# Minibinder variants against RNA polymerase subunit Rpo11

The target was DNA-directed RNA polymerase subunit Rpo11 from Nitrososphaerota.

Target sequence: MNAQIIKSSTKETSISLKGSDIGTLYIVQHELLKDHQVDFAGVILRHPLTNEYWMRVNAKSSPIKEIVKATDSAIEFAGQMKQLIHSKFKGV

Starting binder sequence: SKTLKEANAENKKNGEALVAALEANGDTDDDDEKVKKAQKKANESLTVLMDFLEEEEEEAESS

Co-folded model of the target and the binder:
């Protein structure tokens, strides 16, 4: 995967994500939308054959801070999902 | 080996540095090398973090 910040300003950040899994991006988007400081968080499929996505984030204070916070929360969510699956499917 | 926790900490550090560089720039048409450098570092750490996050998600689905 290659993540590149295309534009970074006080109220808007856009990131290009090449070779990524869309499920991972939806997790980050979900975490972004939990914070009322975030006005917009969207994932756009740019190129279906190369799995290139763009994520745009608009926030009242700092989109970069919101992205960092969202990825931090997404890590915790993925860990919880992994634990839940292991506990349910480990069997006796 | 580098852990997901270490990648997260690096991403937090580089993200904060980028925010600080943008705020110090004062929202000008600046070609400030500090902003360019901070953005490059943030790109690198975000890439590593997203790779780890994707691996965690795949493991959860495969298990």
């Amino acid at each position: 995967m290659n993540a590149q910040i295309i534009k970074s300003s006080t109220k808007e950040t856009s990131i290009s994500l090449k070779g990524s899994d869309i499920g991972t991006l939806y997790i980050v988007q979900h975490e972004l939308l939990k914070d009322h400081q975030v006005d917009f968080a969207g994932v756009i499929l740019r190129h279906p054959l190369t799995n290139e996505y763009w994520m745009r984030v608009n926030a009242k204070s700092s989109p970069i801070k919101e992205i960092v916070k969202a990825t931090d929360s997404a890590i915790e969510f993925a860990g919880q999902m992994k634990q839940l699956i292991h506990s349910k499917f480990k069997g006796v | 080996s580098k852990t997901l926790k270490e990648a997260n900490a690096e991403n937090k550090k580089n993200g904060e540095a980028l925010v600080a560089a943008l705020e110090a720039n004062g929202d000008t048409d600046d070609d400030d090398e500090k902003v360019k450098k901070a953005q490059k570092k943030a790109n690198e750490s975000l890439t590593v973090l997203m790779d780890f996050l994707e691996e965690e998600e795949e493991e959860a689905e495969s298990s």

Nobody measured binding here; every structure and outcome below is a computational prediction.

## L46V+E61Y

Both mutations lay in the binder's second helix, where L46 had packed against the target's A3 and I15, and E61 had only grazed its I85. The variant ranked lower, so the starting design remained the baseline. V46 hardly reached target A3, and Y61 found no lasting partner, although binder E57 gained packing on target T24. Valine was probably too short to replace leucine, but the two mutations were not separated.

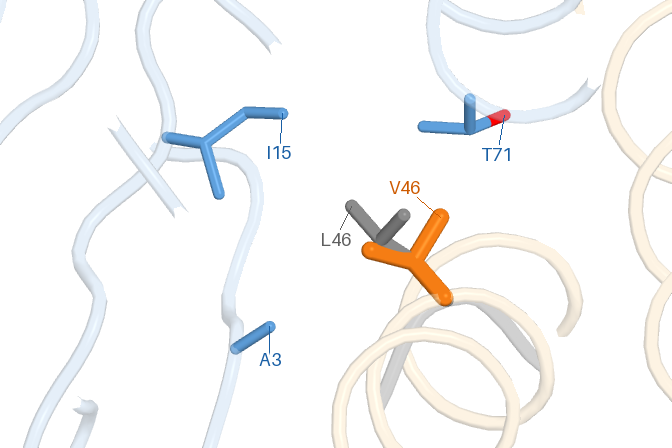
L46V beside target A3, I15 and T71, with the old side chain gray, the new one orange and target residues blue. Dashes in these pictures mark polar contacts in a single prediction; the text counts only contacts that most of the models share.

## L18I+D51L

L18, in the binder's first helix, had rested on target I64, while D51, in the second, had hydrogen-bonded to the backbone of target M1. This pair came out far behind in the prediction and was dropped. The binder could no longer be placed reliably, leaving no contacts to interpret. Isoleucine branches closer to the backbone than leucine, which may have disturbed the helix or its packing.

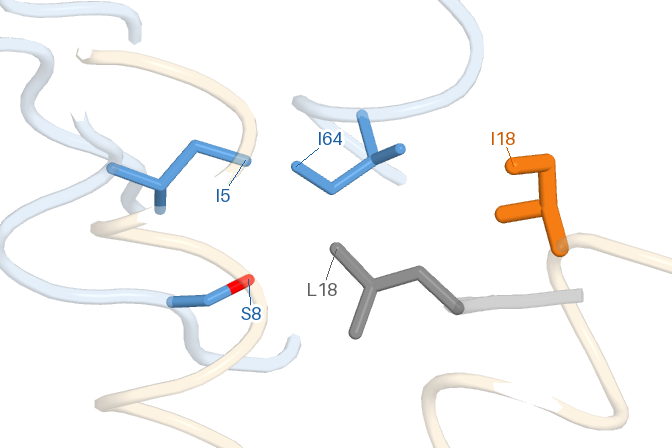
L18I overlaid on the baseline pose, with target I5, S8 and I64.

## V19L+L53F

Two hydrophobic binder residues grew larger: V19, which had touched target I64 and K65, and L53, which had sat among target T24, A74 and I75. The change was expected to reduce affinity sharply, and the baseline stayed. No dependable binding arrangement emerged. One or both sites may have lacked room for the extra bulk.

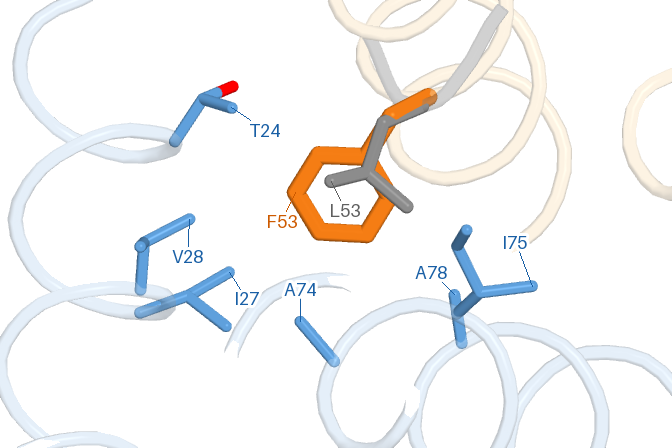
L53F among target T24, I27, V28, A74, I75 and A78.

## K12F+L18E

Binder K12 had lain against target V68 and D72, forming a salt bridge with the latter, and binder L18 had covered target I64. Replacing them was computed to be strongly unfavorable, so neither mutation was kept. The binder's position became uncertain. Putting a carboxylate against isoleucine while removing a salt bridge was a plausible double penalty.

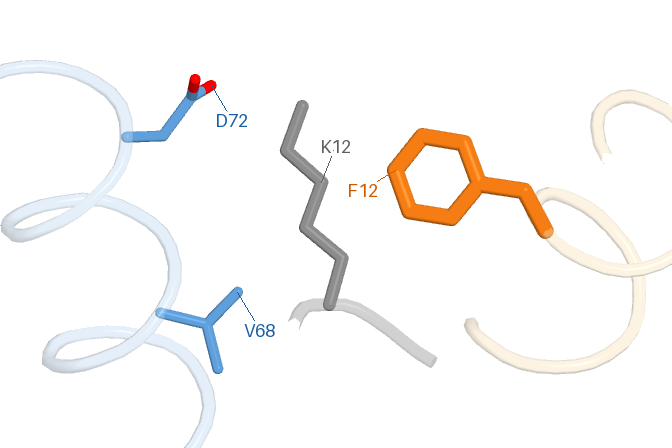
K12F superimposed on the baseline pose, near target V68 and D72.

## T47S+D51S

Binder T47 and D51 had hydrogen-bonded to the target backbone at A3 and M1, respectively. With serine at both positions, the variant ranked about level with the baseline, which was retained. S47 preserved the bond to target A3, whereas S51 only brushed target M1. A hydroxyl apparently sufficed at position 47, and the bond from position 51 seemed dispensable.

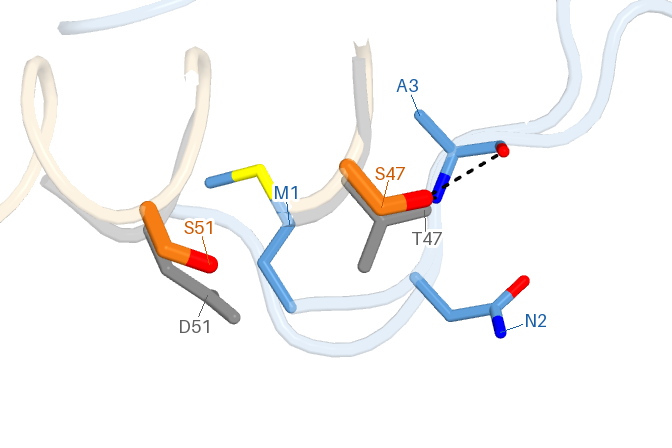
T47S+D51S alongside target M1, N2 and A3.

## K12Y+L18I

Tyrosine replaced the binder lysine that had contacted target V68 and D72, and isoleucine replaced the leucine on target I64. The variant ranked far lower and was discarded. It yielded no trustworthy complex. L18I had now appeared in two large losses, which cast suspicion on it without clearing the aromatic ring at position 12.

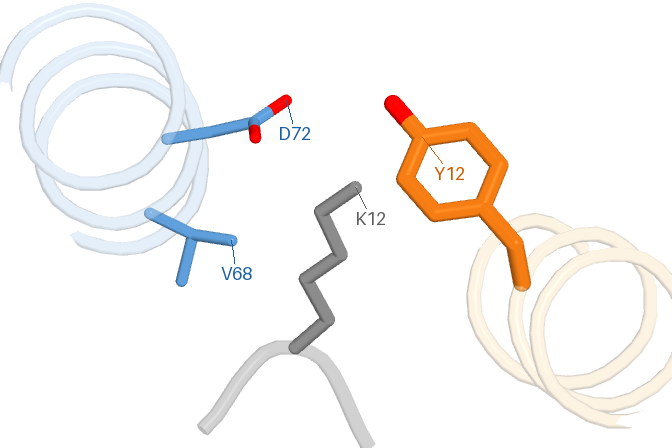
K12Y overlaid on the baseline pose, next to target V68 and D72.

## L18F+L49F+A60F

Phenylalanine went into three binder sites: L18 had touched target I64, L49 target I75, and A60 target M81 and K82. The prediction put this variant far behind, leaving the baseline in place. Without a reliable docking arrangement, the cause could not be located. The added rings may have crowded the helices away from the target.

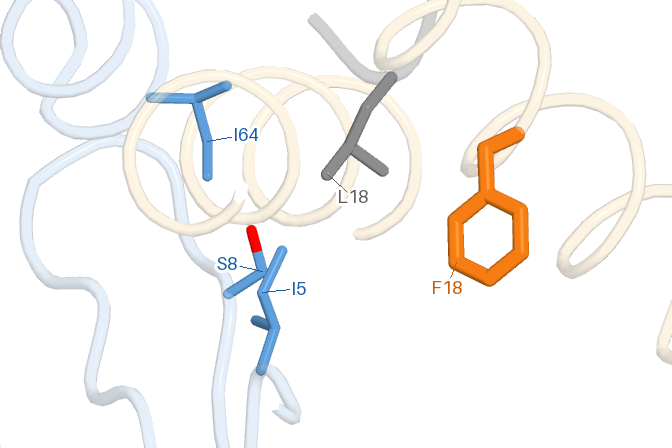
L18F laid onto the baseline pose, with target I5, S8 and I64.

## N8R+Q39K+E57N

Binder N8 had hydrogen-bonded to target D72 and touched I75, while binder Q39 had packed on target I5 and bonded to its backbone. Binder E57 had bonded to target T24 and touched I27, but sat near the like-charged D21. Together the mutations were expected to enhance affinity, and the variant became the baseline.

R8 formed salt bridges with target D72 and E76 while still covering I75. K39 hydrogen-bonded to target S8, and N57 kept the bond to target T24 without the negative charge. Better charge matching probably outweighed the losses, as binder K12 let go of target D72 and binder N43 stopped packing on target I5. No single mutation could be given the credit.

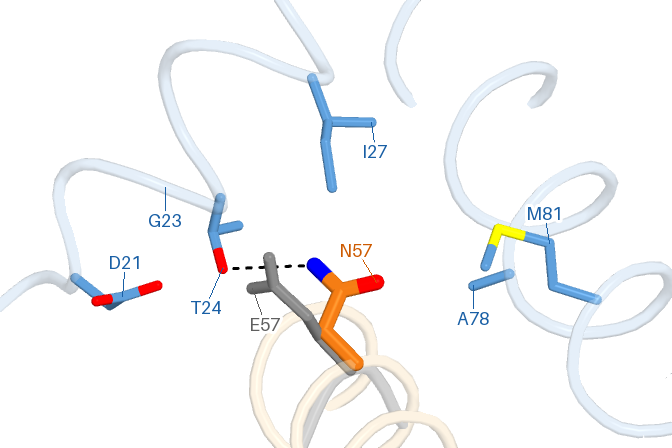
E57N surrounded by target D21, G23, T24, I27, A78 and M81.

## L22V+E59K

Binder L22 had leaned on target S8, and binder E59 had made a salt bridge with target K82. Predicted affinity hardly moved, and the mutations were not adopted. V22 contacted target S8, S9 and T10, and binder K39 gained a bond to the backbone of target I6, while K59 had no stable partner. Either the gains offset the lost salt bridge, or that bridge contributed little.

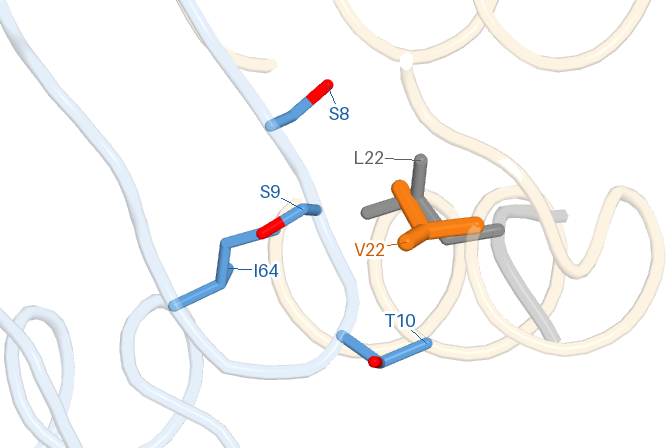
L22V near target S8, S9, T10 and I64.

## N43K+D51F

Binder N43 had packed on target Q4 and hydrogen-bonded to the backbone of I5; binder D51 had bonded to the backbone of target M1. The pair was computed to be highly unfavorable and was set aside. No credible placement remained. Since position 51 had already given up its bond harmlessly, suspicion fell on losing the short N43 amide beside the target strand, though the bulk of F51 could also have mattered.

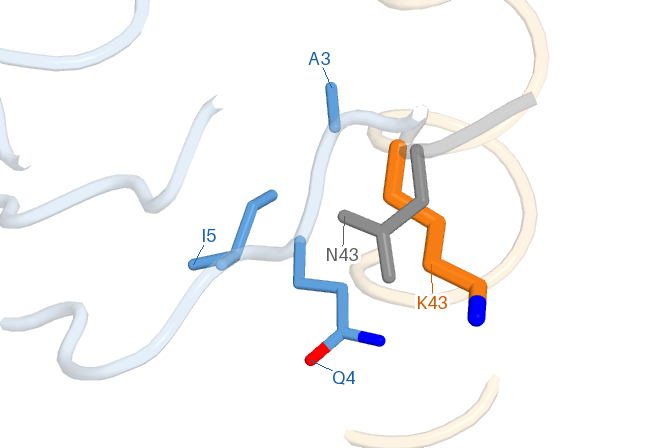
N43K beside target A3, Q4 and I5.

## V19Y+N43Y+L46Y

Tyrosines replaced binder V19, which had contacted target I64 and K65; N43, which had engaged target Q4 and I5; and L46, which had met target A3 and I15. The variant ranked far below the baseline and went no further. Its binding geometry was unresolved. Large, polar-tipped rings may have overfilled these sites, and the amide at position 43 was again missing.

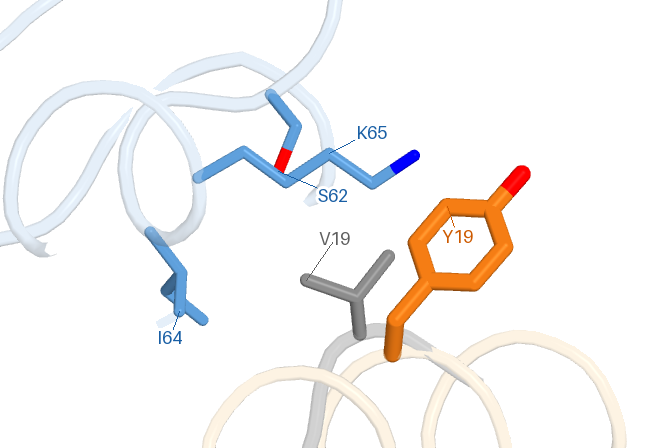
V19Y superimposed on the baseline pose, with target S62, I64 and K65.

## L53S+E54D

Binder L53 had nestled against target T24, A74 and I75. Its neighbor E54 had touched target M1, S20, D21 and T24, bonding to the backbone of D21. Shortening both was expected to reduce affinity greatly, so the baseline held. The prediction settled on no convincing complex. Serine probably left a hydrophobic patch uncovered, and aspartate may have fallen short of the backbone bond.

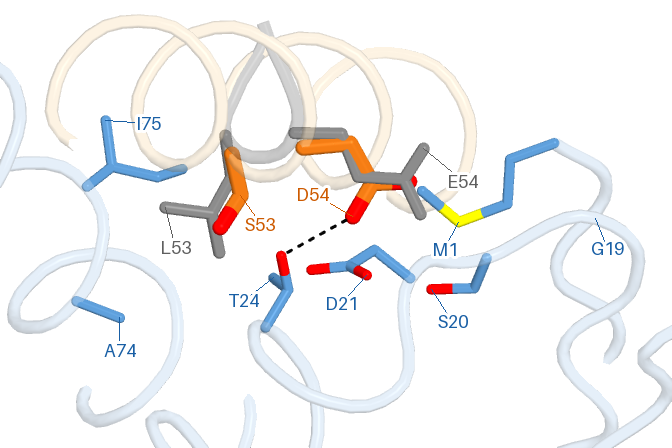
L53S+E54D with target M1, G19, S20, D21, T24, A74 and I75.

## A42K+D51I

Binder A42 had scarcely reached target I5, and binder D51 had bonded to the backbone of target M1. The variant came out roughly even and was not carried forward. K42 packed on target I5 and I51 on target M1, while binder K39 lost its bond to target S8. Tolerance of isoleucine at position 51 suggested that L18I had been the more damaging half of L18I+D51L.

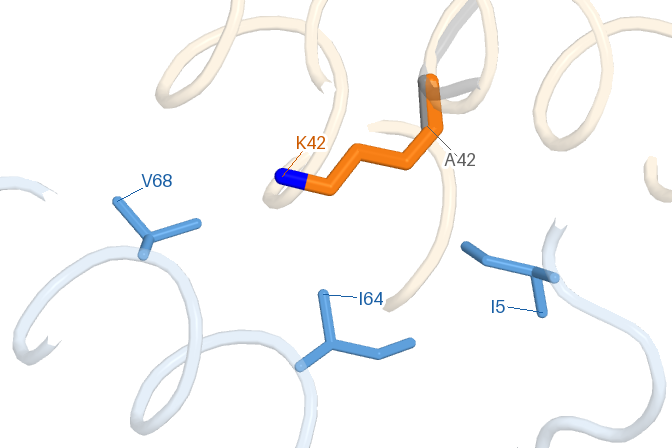
A42K facing target I5, I64 and V68.

## L49I+E56M

In the binder's second helix, L49 had touched target I75, and E56 had packed on target A78 and formed a salt bridge with K82. The combination was computed to be favorable, and both mutations entered the baseline.

I49 reached target T71 as well as I75, and M56 lay across target I75 and A78. Broader nonpolar coverage of this target helix was apparently worth more than the salt bridge, though the mutations' shares were unknown. Elsewhere, binder K12 lost its packing on target V68, as did binder E54 on target M1.

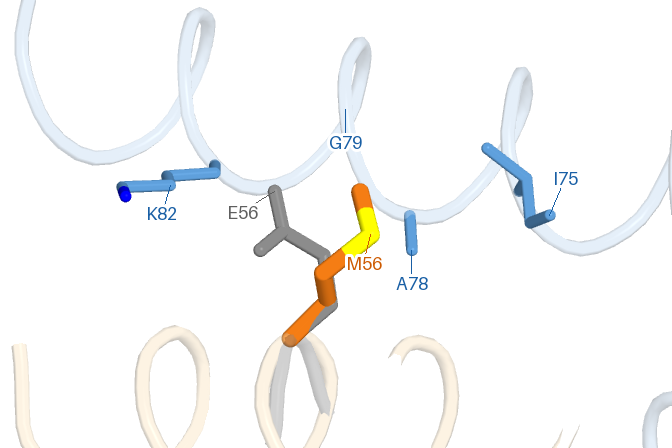
E56M against target I75, A78, G79 and K82.

## L46F+E54Q

Binder L46 had contacted target A3 and I15, while E54 had lain against target S20, D21 and T24, with a backbone bond to D21. The ranking was essentially unchanged, and the baseline stayed. F46 extended its contacts to target I67 and T71; Q54 kept the backbone bond and traded target T24 for M1. Position 46 seemed to have room for a nonpolar ring, but the added contacts brought no clear advantage.

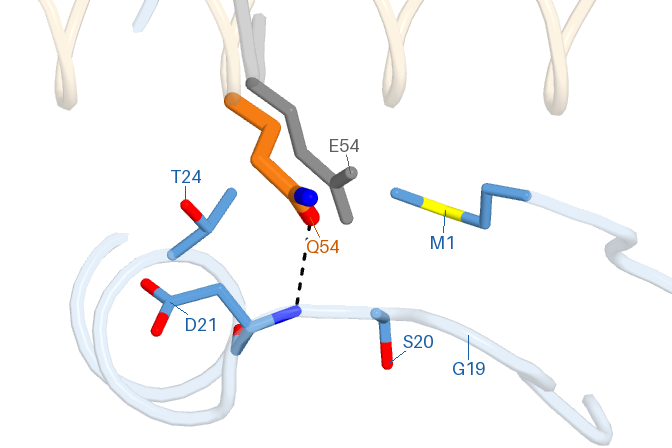
E54Q near target M1, G19, S20, D21 and T24.

## A42F+N57L

Binder A42 had made only glancing contact with target I5, and N57 had hydrogen-bonded to target T24. This variant came out ahead in the prediction and took over as the baseline.

F42 spanned target I5, I64 and V68, linking a strand and a helix, while L57 packed on target T24, I27 and A78. Both probably buried nonpolar surface that the smaller residues had left open, although neither was tested alone. In the binder's loop, D29 gained packing and a backbone bond at target S8, and D27 lost its backbone bond to target T10. Binder K12 regained target V68, and binder K39 lost its bond to target S8.

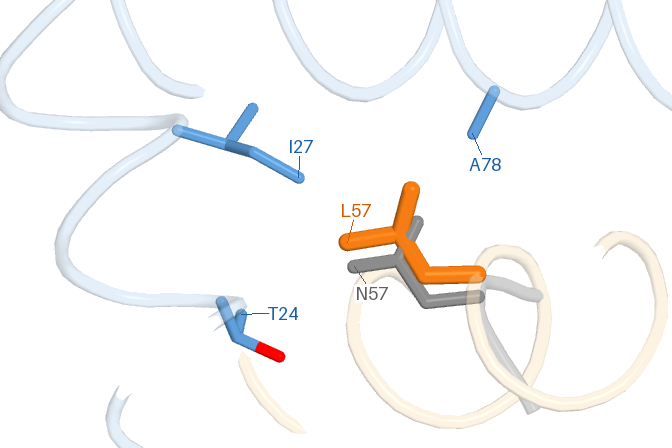
N57L among target T24, I27 and A78.

## L4F+T28S

Near the binder's N terminus, L4 had packed on target I75, while loop residue T28 had just skimmed target S8. The variant ranked lower and was rejected. F4 still touched only target I75, and S28 made no persistent contact. Binder D29 released target S8, while binder D27 engaged target S9 and T10 and binder K39 bonded to target S8 again. These exchanges did not clearly explain the loss.

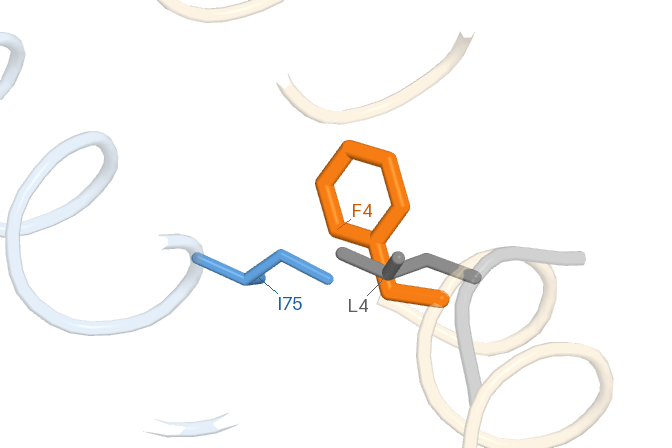
L4F next to target I75.

## R8K+T28D

Binder R8 had packed on target D72 and I75 and formed salt bridges with D72 and E76; binder T28 had lightly touched target S8. The computed effect was about neutral, so the baseline was kept. K8 retained only packing on target D72, and D28 had no steady partner.

The binder's loop again swapped D29 on target S8 for D27 on target S9 and T10. Binder L46 gained target I67, and binder K12 lost target V68. The arginine's salt bridges thus appeared less important than they looked, unless these shifts compensated for them.

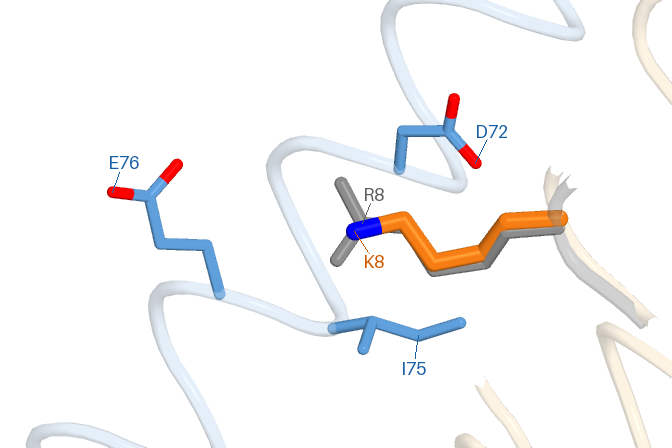
R8K beside target D72, I75 and E76.

## I49V+M50F

Binder I49 had covered target T71 and I75, and M50 had reached target M1, L17 and V28. The variant finished about level in the prediction and did not displace the baseline. F50 added target T24, L25 and T71, but V49 nearly lost both partners, and binder E54 stopped packing on target M1 and D21. Gains and losses may have cancelled.

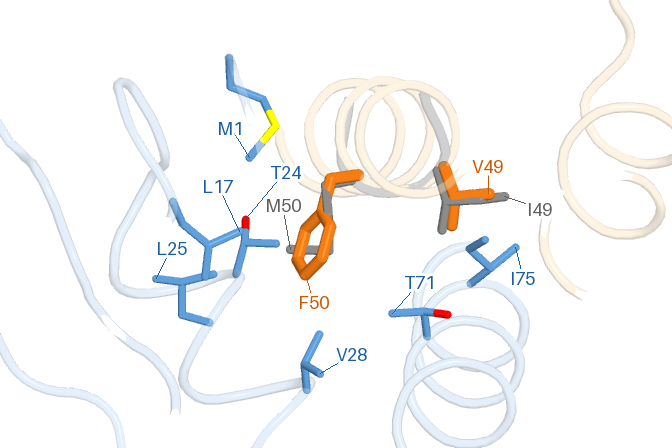
I49V+M50F with target M1, L17, T24, L25, V28, T71 and I75.

## N8R+Q39K+A42F+L49I+E56M+E57L

The best design overall was the baseline established by A42F+N57L. It ranked far higher than the start, and its interface was predicted with confidence.

Final binder sequence: SKTLKEARAENKKNGEALVAALEANGDTDDDDEKVKKAKKKFNESLTVIMDFLEEMLEEAESS

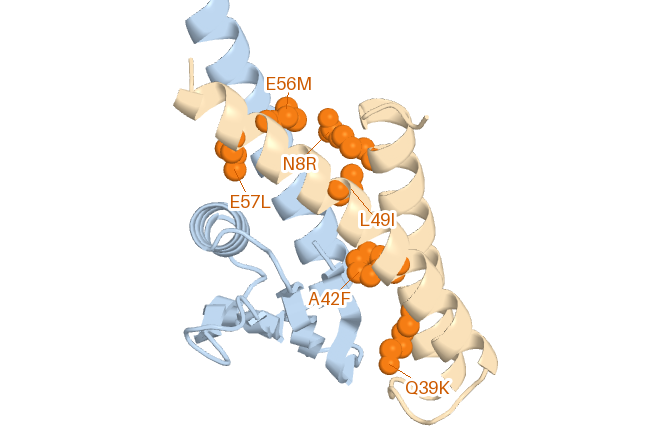
The whole final complex, with the target pale blue, the binder pale orange and side chains that differ from the start as orange spheres.

## What the predictions favored

The predictions favored a broad hydrophobic face on the binder's second helix. F42 covered target I5, I64 and V68, while L46 and M50 met target M1, A3, I15, L17 and V28. Binder I49, L53, M56 and L57 followed the target helix from T71 to A78 and reached across to T24 and I27. Positions 46 and 50 accepted phenylalanine without a net gain, whereas 53 did best as leucine. On the first helix, aliphatic L4, L18 and V19 were never bettered.

Polar binder residues fitted where the target offered backbone or charge: an amide at 43 and a hydroxyl at 47 along the target's first strand, glutamate or glutamine at 54, and a basic residue at 8 near target D72. Binder positions 22, 51 and 59 allowed some variation.

The predictions argued against an acid at binder position 57 near target D21, shrinking L46 or L53, replacing L18 or N43, and placing aromatic rings at 4, 12, 19 or 53. Because every variant combined mutations, each of these preferences remained an inference.